# Side-chain replacements in an antibody against Atg8

A loop tyrosine, next to a lysine in sequence, is the landmark of this site on autophagy-related protein 8 (Atg8) from Schizosaccharomyces pombe. The site combines hydrophobic strand and helix residues with many positive charges.

Target sequence: MRSQFKDDFSFEKRKTESQRIREKYPDRIPVICEKVDKSDIAAIDKKKYLVPSDLTVGQFVYVIRKRIKLSPEKAIFIFIDEILPPTAALMSTIYEEHKSEDGFLYITYSGENTFG

Starting antibody Fv: VH: EVQLVQSGAEVKKPGASVKVSCKASGYMLILFYIHWVRQAPGQGLEWIGYIFPLNGETTYRRKFQGRVTMTADTSTSTVYMELSSLRSEDTAVYYCAREDLDIESVIFDYWGQGTLVTVSS VL: DVQVTQSPSSLSASVGDRVTITCRSSQSHSDGDGSNDLSWYLHKPGKAPQLLIYEVSERASGVPDRFSGSGSGTDFTLTISSLQPEDFATYYCQQGSSSDWTFGQGTKVEIK

Backbone model:
Amino acid sequence: MRSQFKDDFSFEKRKTESQRIREKYPDRIPVICEKVDKSDIAAIDKKKYLVPSDLTVGQFVYVIRKRIKLSPEKAIFIFIDEILPPTAALMSTIYEEHKSEDGFLYITYSGENTFG
Amino acid sequence: EVQLVQSGAEVKKPGASVKVSCKASGYMLILFYIHWVRQAPGQGLEWIGYIFPLNGETTYRRKFQGRVTMTADTSTSTVYMELSSLRSEDTAVYYCAREDLDIESVIFDYWGQGTLVTVSS
Amino acid sequence: DVQVTQSPSSLSASVGDRVTITCRSSQSHSDGDGSNDLSWYLHKPGKAPQLLIYEVSERASGVPDRFSGSGSGTDFTLTISSLQPEDFATYYCQQGSSSDWTFGQGTKVEIK
């Protein structure tokens, strides 16, 4: 899936922005979080996040659930590089392993456990 | 809903310490930075510092370094700010505020009601 | 250290007036895509501060259309297009960093 954030902003602008963020806020992870196009889950109204580096993936998913006001019985899945990350992994570890060349970590979410 | 409820007003003498509490409800305290900001009478808002309750890590504005201590008690969902060696210019309303995650710029989306600390001889 | 300077420090205005408040930061965010971390807050005595504008120009939830923000680099503006009775308050701009979150000194908007 193509990121709308990448479509809206040039690589150089995204790279400059992420570098400024990391220099200014070294304890936070710059994240772009977007809905998978085909999913019927609620769309998030904001896609840029400063995530504390010591949060786990599972803790970040909890924040996303609350932000889209997802009913407790409904599933949400997040994907990084089209793979479901371990929920116990630290966001800082995920960032270092999976950040884009532009310096942002791209996350997509879906109501379905398959990327596609 | 998210709420931050602070302890009541305090009257202190110069040289004393004050400890203000900020109790969080409606969200998990450990997931968000908590900042402290004050306003002296007739003055603007002044940032003091923050704590990350998950691990207790703190950052203080240089002018408060050595006089301020922030702590968190996750079992009661409460953060504390203690200011020591009080002076008359420390008379102010003290606010706790939660840092929002969803913006590249840091903003404070929920604030406590404020705690008046009066330092008088 | 970030320094943030507002002008004017106070102003008197009537309901319906257009009000403009400026803010100058010692740190530049010359990126034109709205990635600057300058915010505007409203503060009334006895109340907690309230977020109005973030990322230079984005209105916070529930903030009326009459509030708008603009600017780039080191110079930023809050505009209230038609002042309402509930808008008489003190306004602060704010810029943050990992070791210093700096508010401007405030602009008090009073009834003429």

Every structure here is computed, and every verdict on binding comes from a prediction about the interface, not from a measurement. Numbering is sequential along each chain. Binder residues are labelled VH or VL; unlabelled residues belong to the target. Each step modifies the reference, the best design so far.

## Step 1: VH Asp102Asn and VL Glu55Trp

VH Asp102, in CDR-H3, forms salt bridges with Lys46 and Arg67; VL Glu55, in CDR-L2, has no steady contact. If the binder takes on these replacements, its predicted engagement is probably impaired. No reliable pose emerges, so the cause is unclear. The reference stays.

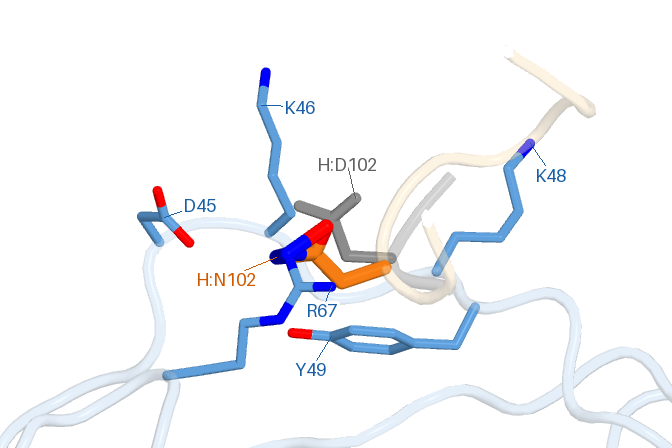
VH Asp102Asn near Lys46 and Arg67, with the old side chain gray, the new one orange and target residues blue. Throughout, dashed lines are the polar contacts of just the one model drawn; only those that persist from model to model count as bonds in the text.

## Step 2: VH His35Gln and VL Ser35Asp

VH His35 grazes Arg28, while VL Ser35, in CDR-L1, grazes Glu17 and Lys48. This mutant is classed as affinity-reducing in the prediction and is dropped. The binder cannot be placed with confidence, leaving no contacts to explain the loss.

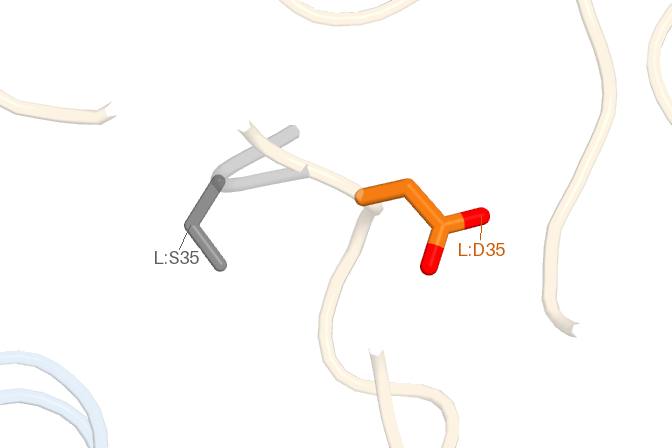
VL Ser35Asp, with the old binder overlaid on the new pose and no target residue near enough to draw.

## Step 3: VH Glu104Val and VL Trp101Ile

VH Glu104, in CDR-H3, pairs with Lys48 but lies near the like-charged Glu17. VL Trp101, in CDR-L3, rests on Tyr25. With both replacements, the modelled complex is about as stable as before.

The valine meets Ile21, Lys48 and Tyr49, while the isoleucine loses hold of Tyr25. A gain may be cancelling a loss. Neither is kept.

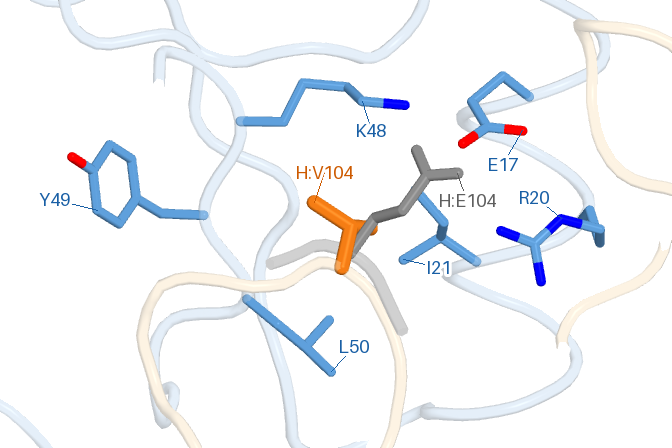
VH Glu104Val among Glu17, Ile21, Lys48 and Tyr49.

## Step 4: VL Ser35Asn, Asp37Tyr and Tyr54Gln

VL Ser35 skims Glu17 and Lys48, VL Asp37 bonds with Lys24 and Tyr25, and framework residue VL Tyr54 leans on Lys46. This binder is predicted to bind about as strongly as the reference.

The pose shifts and those contacts fade, but VH Tyr33 gains a hydrogen bond to Arg28 and VL Asp31 a salt bridge to Lys13, perhaps compensating. The reference stands.

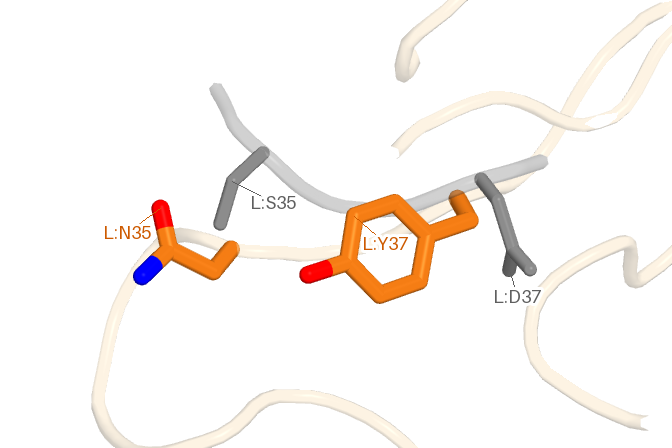
VL Asp37Tyr and Ser35Asn, with the old binder overlaid on the new pose and no target residue in drawing range.

## Step 5: VH Glu104Leu and VL Ser35Asn

Both old residues face Glu17 and Lys48, the glutamate closely and the serine lightly. The prediction reads as a gain for binding, and this design becomes the reference.

The leucine lies against Glu17, Pro30, Lys48 and Phe104; the asparagine has no steady partner. Hydrophobic contact and relief of repulsion from Glu17 plausibly outweigh the lost salt bridge, although the leucine is not tested alone.

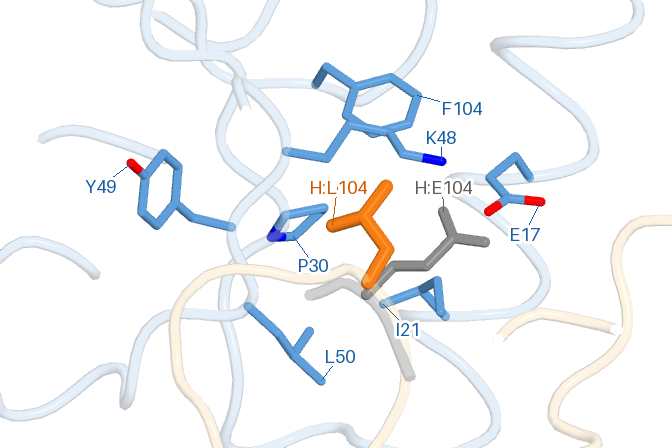
VH Glu104Leu among target residues Glu17, Pro30, Lys48 and Phe104.

## Step 6: VH Phe32Tyr, Asp102Gly and Val106Ile

VH Phe32 brushes Val63, VH Asp102 pairs with Arg67, and VH Val106 rests on Tyr25. If the binder takes on all three replacements, its engagement is predicted to be enhanced. They are carried forward.

The tyrosine and isoleucine keep their predecessors' partners, while the glycine gives up the salt bridge. VH Tyr33 gains a hydrogen bond to Arg28. Glycine may let CDR-H3 settle more comfortably, or isoleucine may cover Tyr25 better; their contributions cannot be separated.

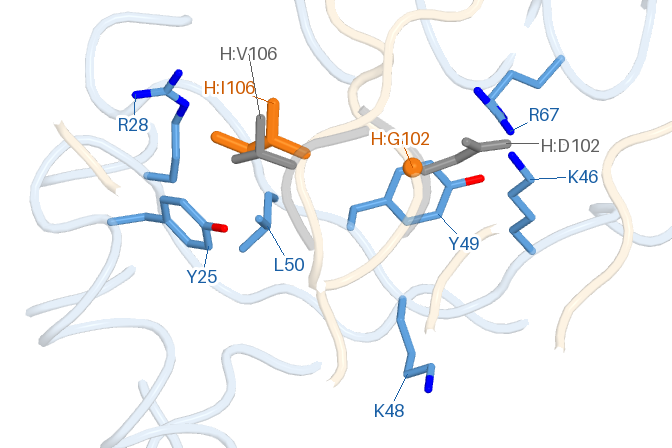
VH Asp102Gly and Val106Ile with Tyr25, Lys46, Tyr49 and Arg67.

## Step 7: VH Leu31Phe and Tyr32Ser

In CDR-H1, VH Leu31 sits against Gln59 and Tyr62, and VH Tyr32 grazes Val63. The computed classification is affinity-reducing, so the pair is discarded.

The phenylalanine adds Leu55 and Val63, and the serine has no steady contact. Meanwhile VH Leu101 loses Val63 and its backbone hydrogen bond with Leu50. The larger ring may win its contacts at the expense of CDR-H3.

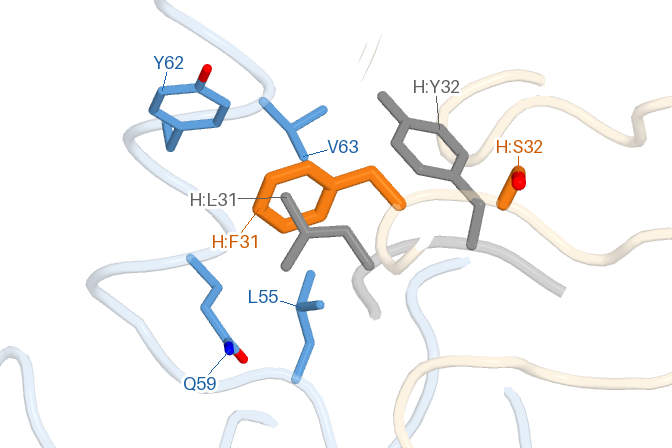
VH Leu31Phe and Tyr32Ser beside Leu55, Gln59, Tyr62 and Val63.

## Step 8: VH Leu104Arg and VL Asp31Tyr

VH Leu104 now touches Glu17, Ile21, Lys48 and Phe104; VL Asp31 has no lasting contact. Assuming the binder acquires both replacements, the complex is expected to be less stable.

The tyrosine reaches Glu17 and Arg20. The arginine pairs with Glu17 but sits near the positive Lys48 and leaves Ile21 and Phe104. Either charge here seems to meet a repelling neighbour. The reference is unchanged.

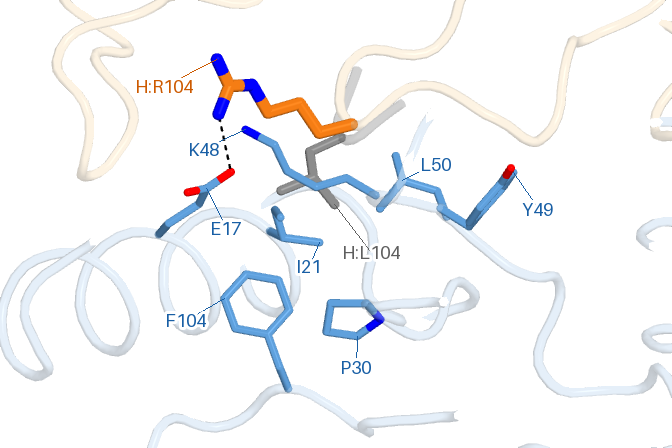
VH Leu104Arg among target residues Glu17, Ile21, Lys48 and Phe104.

## Step 9: VH Asp100Trp and VL Asp33Tyr

VH Asp100 forms salt bridges with Lys46 and Arg67, while VL Asp33 skims Thr16 and Arg20. This binder is predicted to bind more weakly than the reference and is set aside.

The tryptophan lies on Arg67, and the tyrosine contacts Thr16, Glu17 and Arg20. These additions apparently fail to repay the lost salt bridges and the broken backbone bond between VH Leu101 and Leu50.

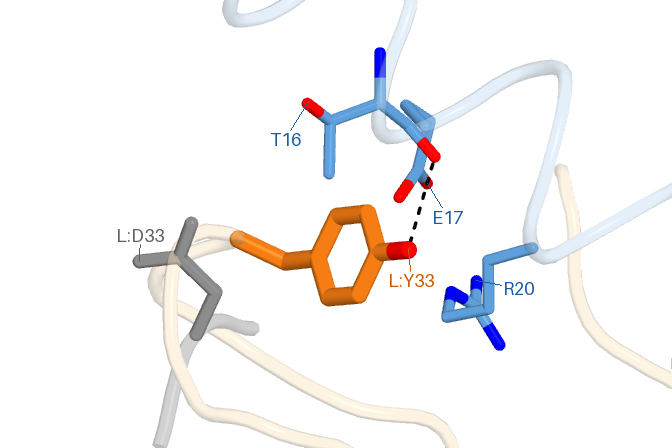
VL Asp33Tyr beside Thr16, Glu17 and Arg20.

## Step 10: VH Leu101Phe, VH Ile106Leu and VL Gly34Gln

VH Leu101 bonds to the Leu50 backbone and touches Pro52 and Val63. VH Ile106 rests on Tyr25, and VL Gly34 brushes Arg20. As modelled, the trio makes little difference to binding and is not kept.

The phenylalanine also reaches Val51, Leu55 and Phe60 but trades the Leu50 bond for one to Arg67. The new leucine adds Leu50, and the glutamine makes only glancing contacts. Wider packing may just balance the lost backbone pairing.

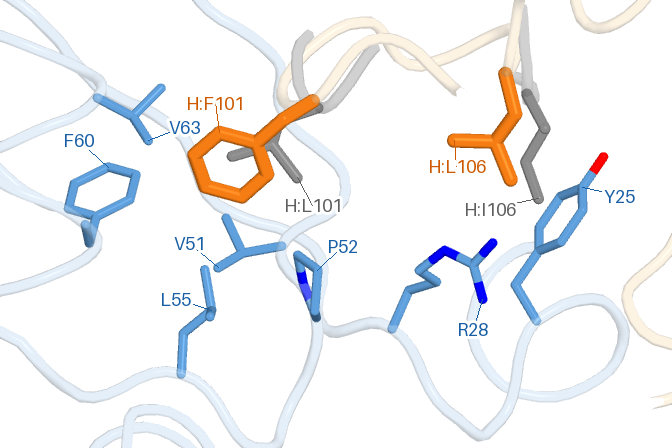
VH Leu101Phe and Ile106Leu with Tyr25, Pro52, Leu55, Phe60 and Val63.

## Step 11: VH Leu31Met and VL Asp31Trp

VH Leu31 contacts Gln59 and Tyr62, whereas VL Asp31 lacks a steady partner. With these replacements, predicted engagement is impaired, and the reference holds.

The methionine adds Leu55, and the tryptophan spreads over Phe5, Phe9, Glu17 and Lys48. These new contacts do not explain the decline, though losing the hydrogen bond from VH Tyr33 to Arg28 may contribute.

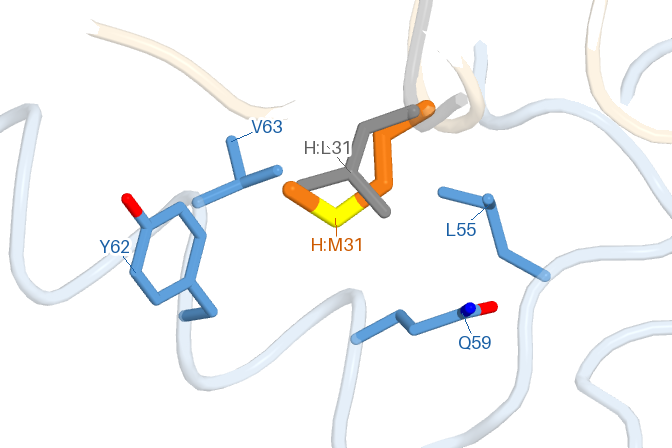
VH Leu31Met beside Leu55, Gln59, Tyr62 and Val63.

## Step 12: VH Tyr50Asp and Ile103Glu

VH Tyr50, in CDR-H2, grazes Asp27 and Arg28. VH Ile103 leans on Lys46 and bonds backbone to backbone with Lys48. The mutant is computed to be affinity-enhancing and becomes the reference.

The glutamate keeps the isoleucine's contacts, adding a salt bridge to Lys46 and a backbone bond with Leu50. The aspartate has no steady contact. Fuller pairing with the target strand is a plausible reason, though neither replacement is isolated.

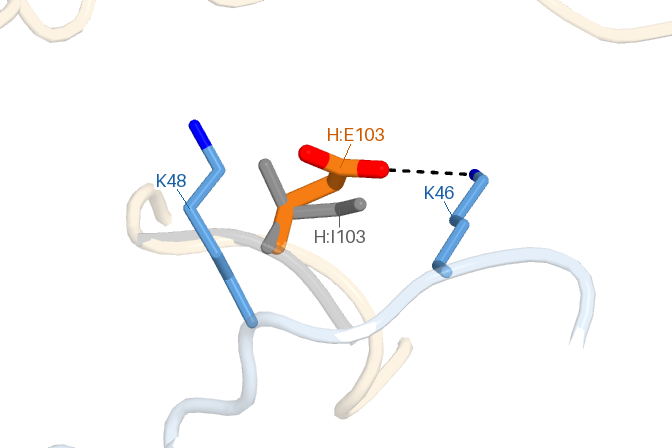
VH Ile103Glu beside Lys46 and Lys48.

## Step 13: VH Met28Ile and VL Ser98Pro

VH Met28 rests on Tyr62, and VL Ser98 brushes Lys24. Once the binder acquires this pair, the complex is predicted to be about as stable as before.

The pose shifts, placing the isoleucine on Lys66 and the proline against Glu23 and Lys24, while CDR-H2 loses contacts with Asp54. This looks like an even exchange, and the reference remains.

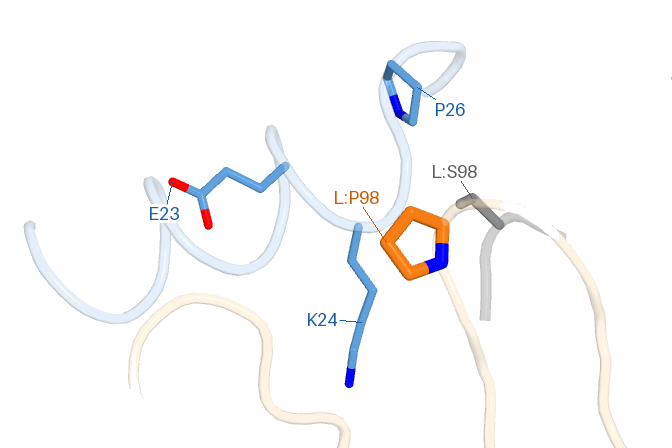
VL Ser98Pro beside Glu23, Lys24 and Pro26.

## Step 14: VL Gly32Ser and Gly96Asp

VL Gly32 skims Thr16, and VL Gly96 bonds to Lys24 through its backbone. In the model, this binder holds about as strongly as the reference.

The serine hydrogen-bonds to Glu17, and the aspartate pairs with Lys24 and bonds to Tyr25. However, VH Leu31 leaves Gln59 and Tyr62. That loss, or the cost of stripping water from polar groups, may offset the new bonds. Neither replacement is retained.

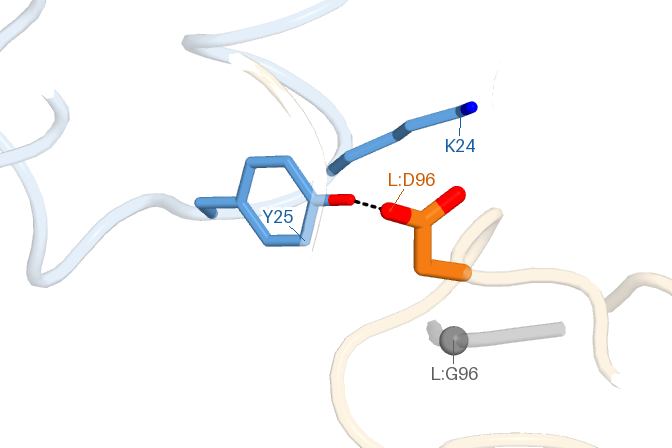
VL Gly96Asp beside Lys24 and Tyr25.

## Step 15: VL Ser98Pro and Asp100Ser

In CDR-L3, VL Ser98 lightly touches Lys24 and VL Asp100 has no stable contact. The predicted result is a non-event for binding, so the reference stays.

The proline settles on Lys24 and the serine remains unengaged. Together with step 13, this suggests that the loop tolerates proline without clear benefit.

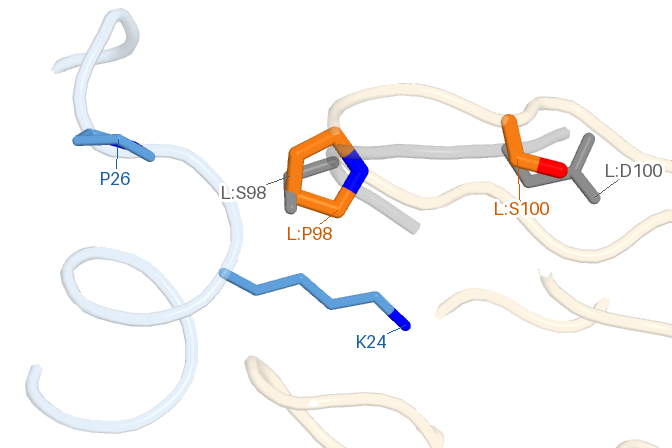
VL Ser98Pro and Asp100Ser with Lys24 and Pro26.

## Step 16: VH Gly102Asp and Ile106Met

VH Gly102 grazes Lys46, Lys48, Tyr49 and Arg67; VH Ile106 lies on Tyr25. If the binder takes on both replacements, engagement is expected to be impaired. Both are dropped.

The aspartate regains its Arg67 salt bridge and the methionine adds Leu50, but VH Glu103 loses its backbone bond with Leu50. Glycine may help the loop fit the strand, consistent with step 6, although both steps also alter VH position 106.

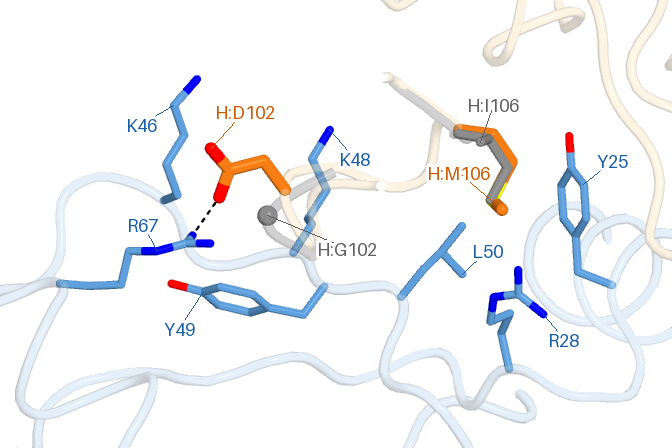
VH Gly102Asp and Ile106Met with Tyr25, Leu50 and Arg67.

## Step 17: VH Leu31Trp and Tyr33Asp

VH Leu31 touches Gln59 and Tyr62. VH Tyr33 hydrogen-bonds to Arg28 and lies against it and Pro52. The prediction classes this mutant as strongly affinity-reducing, and it is discarded.

There is no dependable pose to inspect. Crowding by tryptophan, removal of a well-placed tyrosine ring, or both could be responsible.

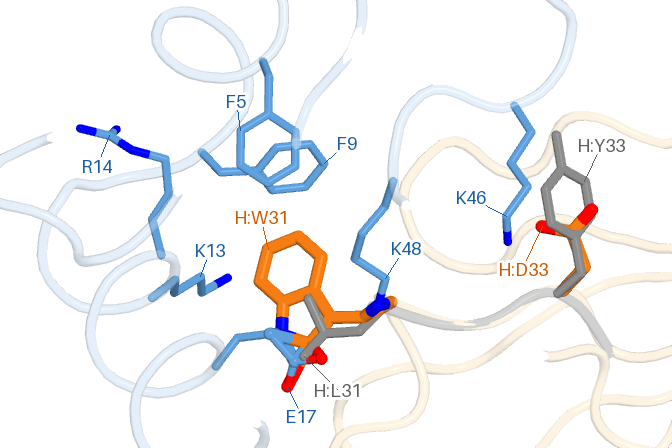
VH Leu31Trp and Tyr33Asp, with the old binder overlaid on the new pose and Phe5, Phe9, Glu17 and Lys48 among the residues drawn.

## Step 18: VH Glu103Gln and VL Tyr54Gln

VH Glu103 forms a salt bridge with Lys46 and backbone bonds with Lys48 and Leu50; VL Tyr54 brushes Lys46. Assuming both replacements, the modelled complex is more stable, and it becomes the reference.

VH Gln103 keeps the backbone bonds and VL Gln54 still grazes Lys46, which now pairs with VL Glu58. Backbone pairing therefore seems more important than charge at VH position 103, at least when another acid serves Lys46.

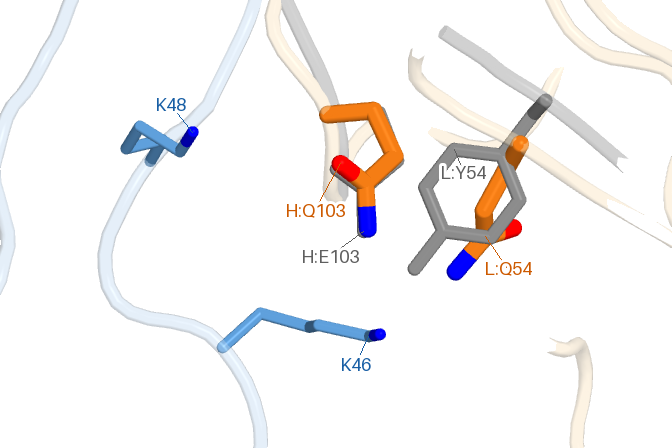
VH Glu103Gln and VL Tyr54Gln beside Lys46 and Lys48.

## The resulting design

The step 18 design is the best overall, with a confidently modelled interface and far better predicted binding than the start. It carries VH Phe32Tyr, Tyr50Asp, Asp102Gly, Ile103Gln, Glu104Leu and Val106Ile, plus VL Ser35Asn and Tyr54Gln.

Final sequence: VH: EVQLVQSGAEVKKPGASVKVSCKASGYMLILYYIHWVRQAPGQGLEWIGDIFPLNGETTYRRKFQGRVTMTADTSTSTVYMELSSLRSEDTAVYYCAREDLGQLSIIFDYWGQGTLVTVSS VL: DVQVTQSPSSLSASVGDRVTITCRSSQSHSDGDGNNDLSWYLHKPGKAPQLLIQEVSERASGVPDRFSGSGSGTDFTLTISSLQPEDFATYYCQQGSSSDWTFGQGTKVEIK

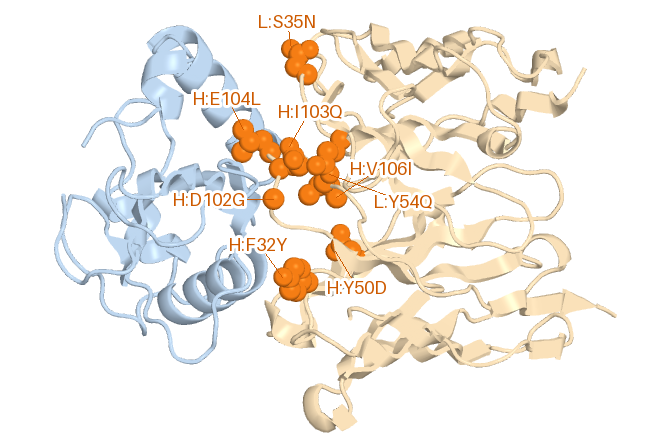
The final complex, with the target pale blue, the binder pale orange and side chains that differ from the start as orange spheres.

## What this target wants

The predictions favor a CDR-H3 that pairs with the target strand, with VH Leu101 and VH Gln103 supplying backbone bonds along Lys48 to Leu50. They favor glycine at VH 102, an uncharged leucine at VH 104 between Glu17 and Lys48, and an aliphatic residue such as isoleucine at VH 106 against Tyr25.

Around this core, favored designs keep VH Leu31 on Gln59 and Tyr62, and VH Tyr33 on Arg28 and Pro52. Acids meet the surrounding positive charges: VH Glu99 with Arg28, VH Asp100 with Arg67, VL Asp37 with Lys24, VL Glu55 with Lys48 and VL Glu58 with Lys46.

Because replacements come in groups, these positional preferences are inferences. Within that limit, the predictions argue against a charge at VH 104, aromatics or methionine at VH 31, and giving up VH Tyr33 or VH Asp100. They also offer no reward for extra side-chain contacts that cost a backbone bond with Leu50.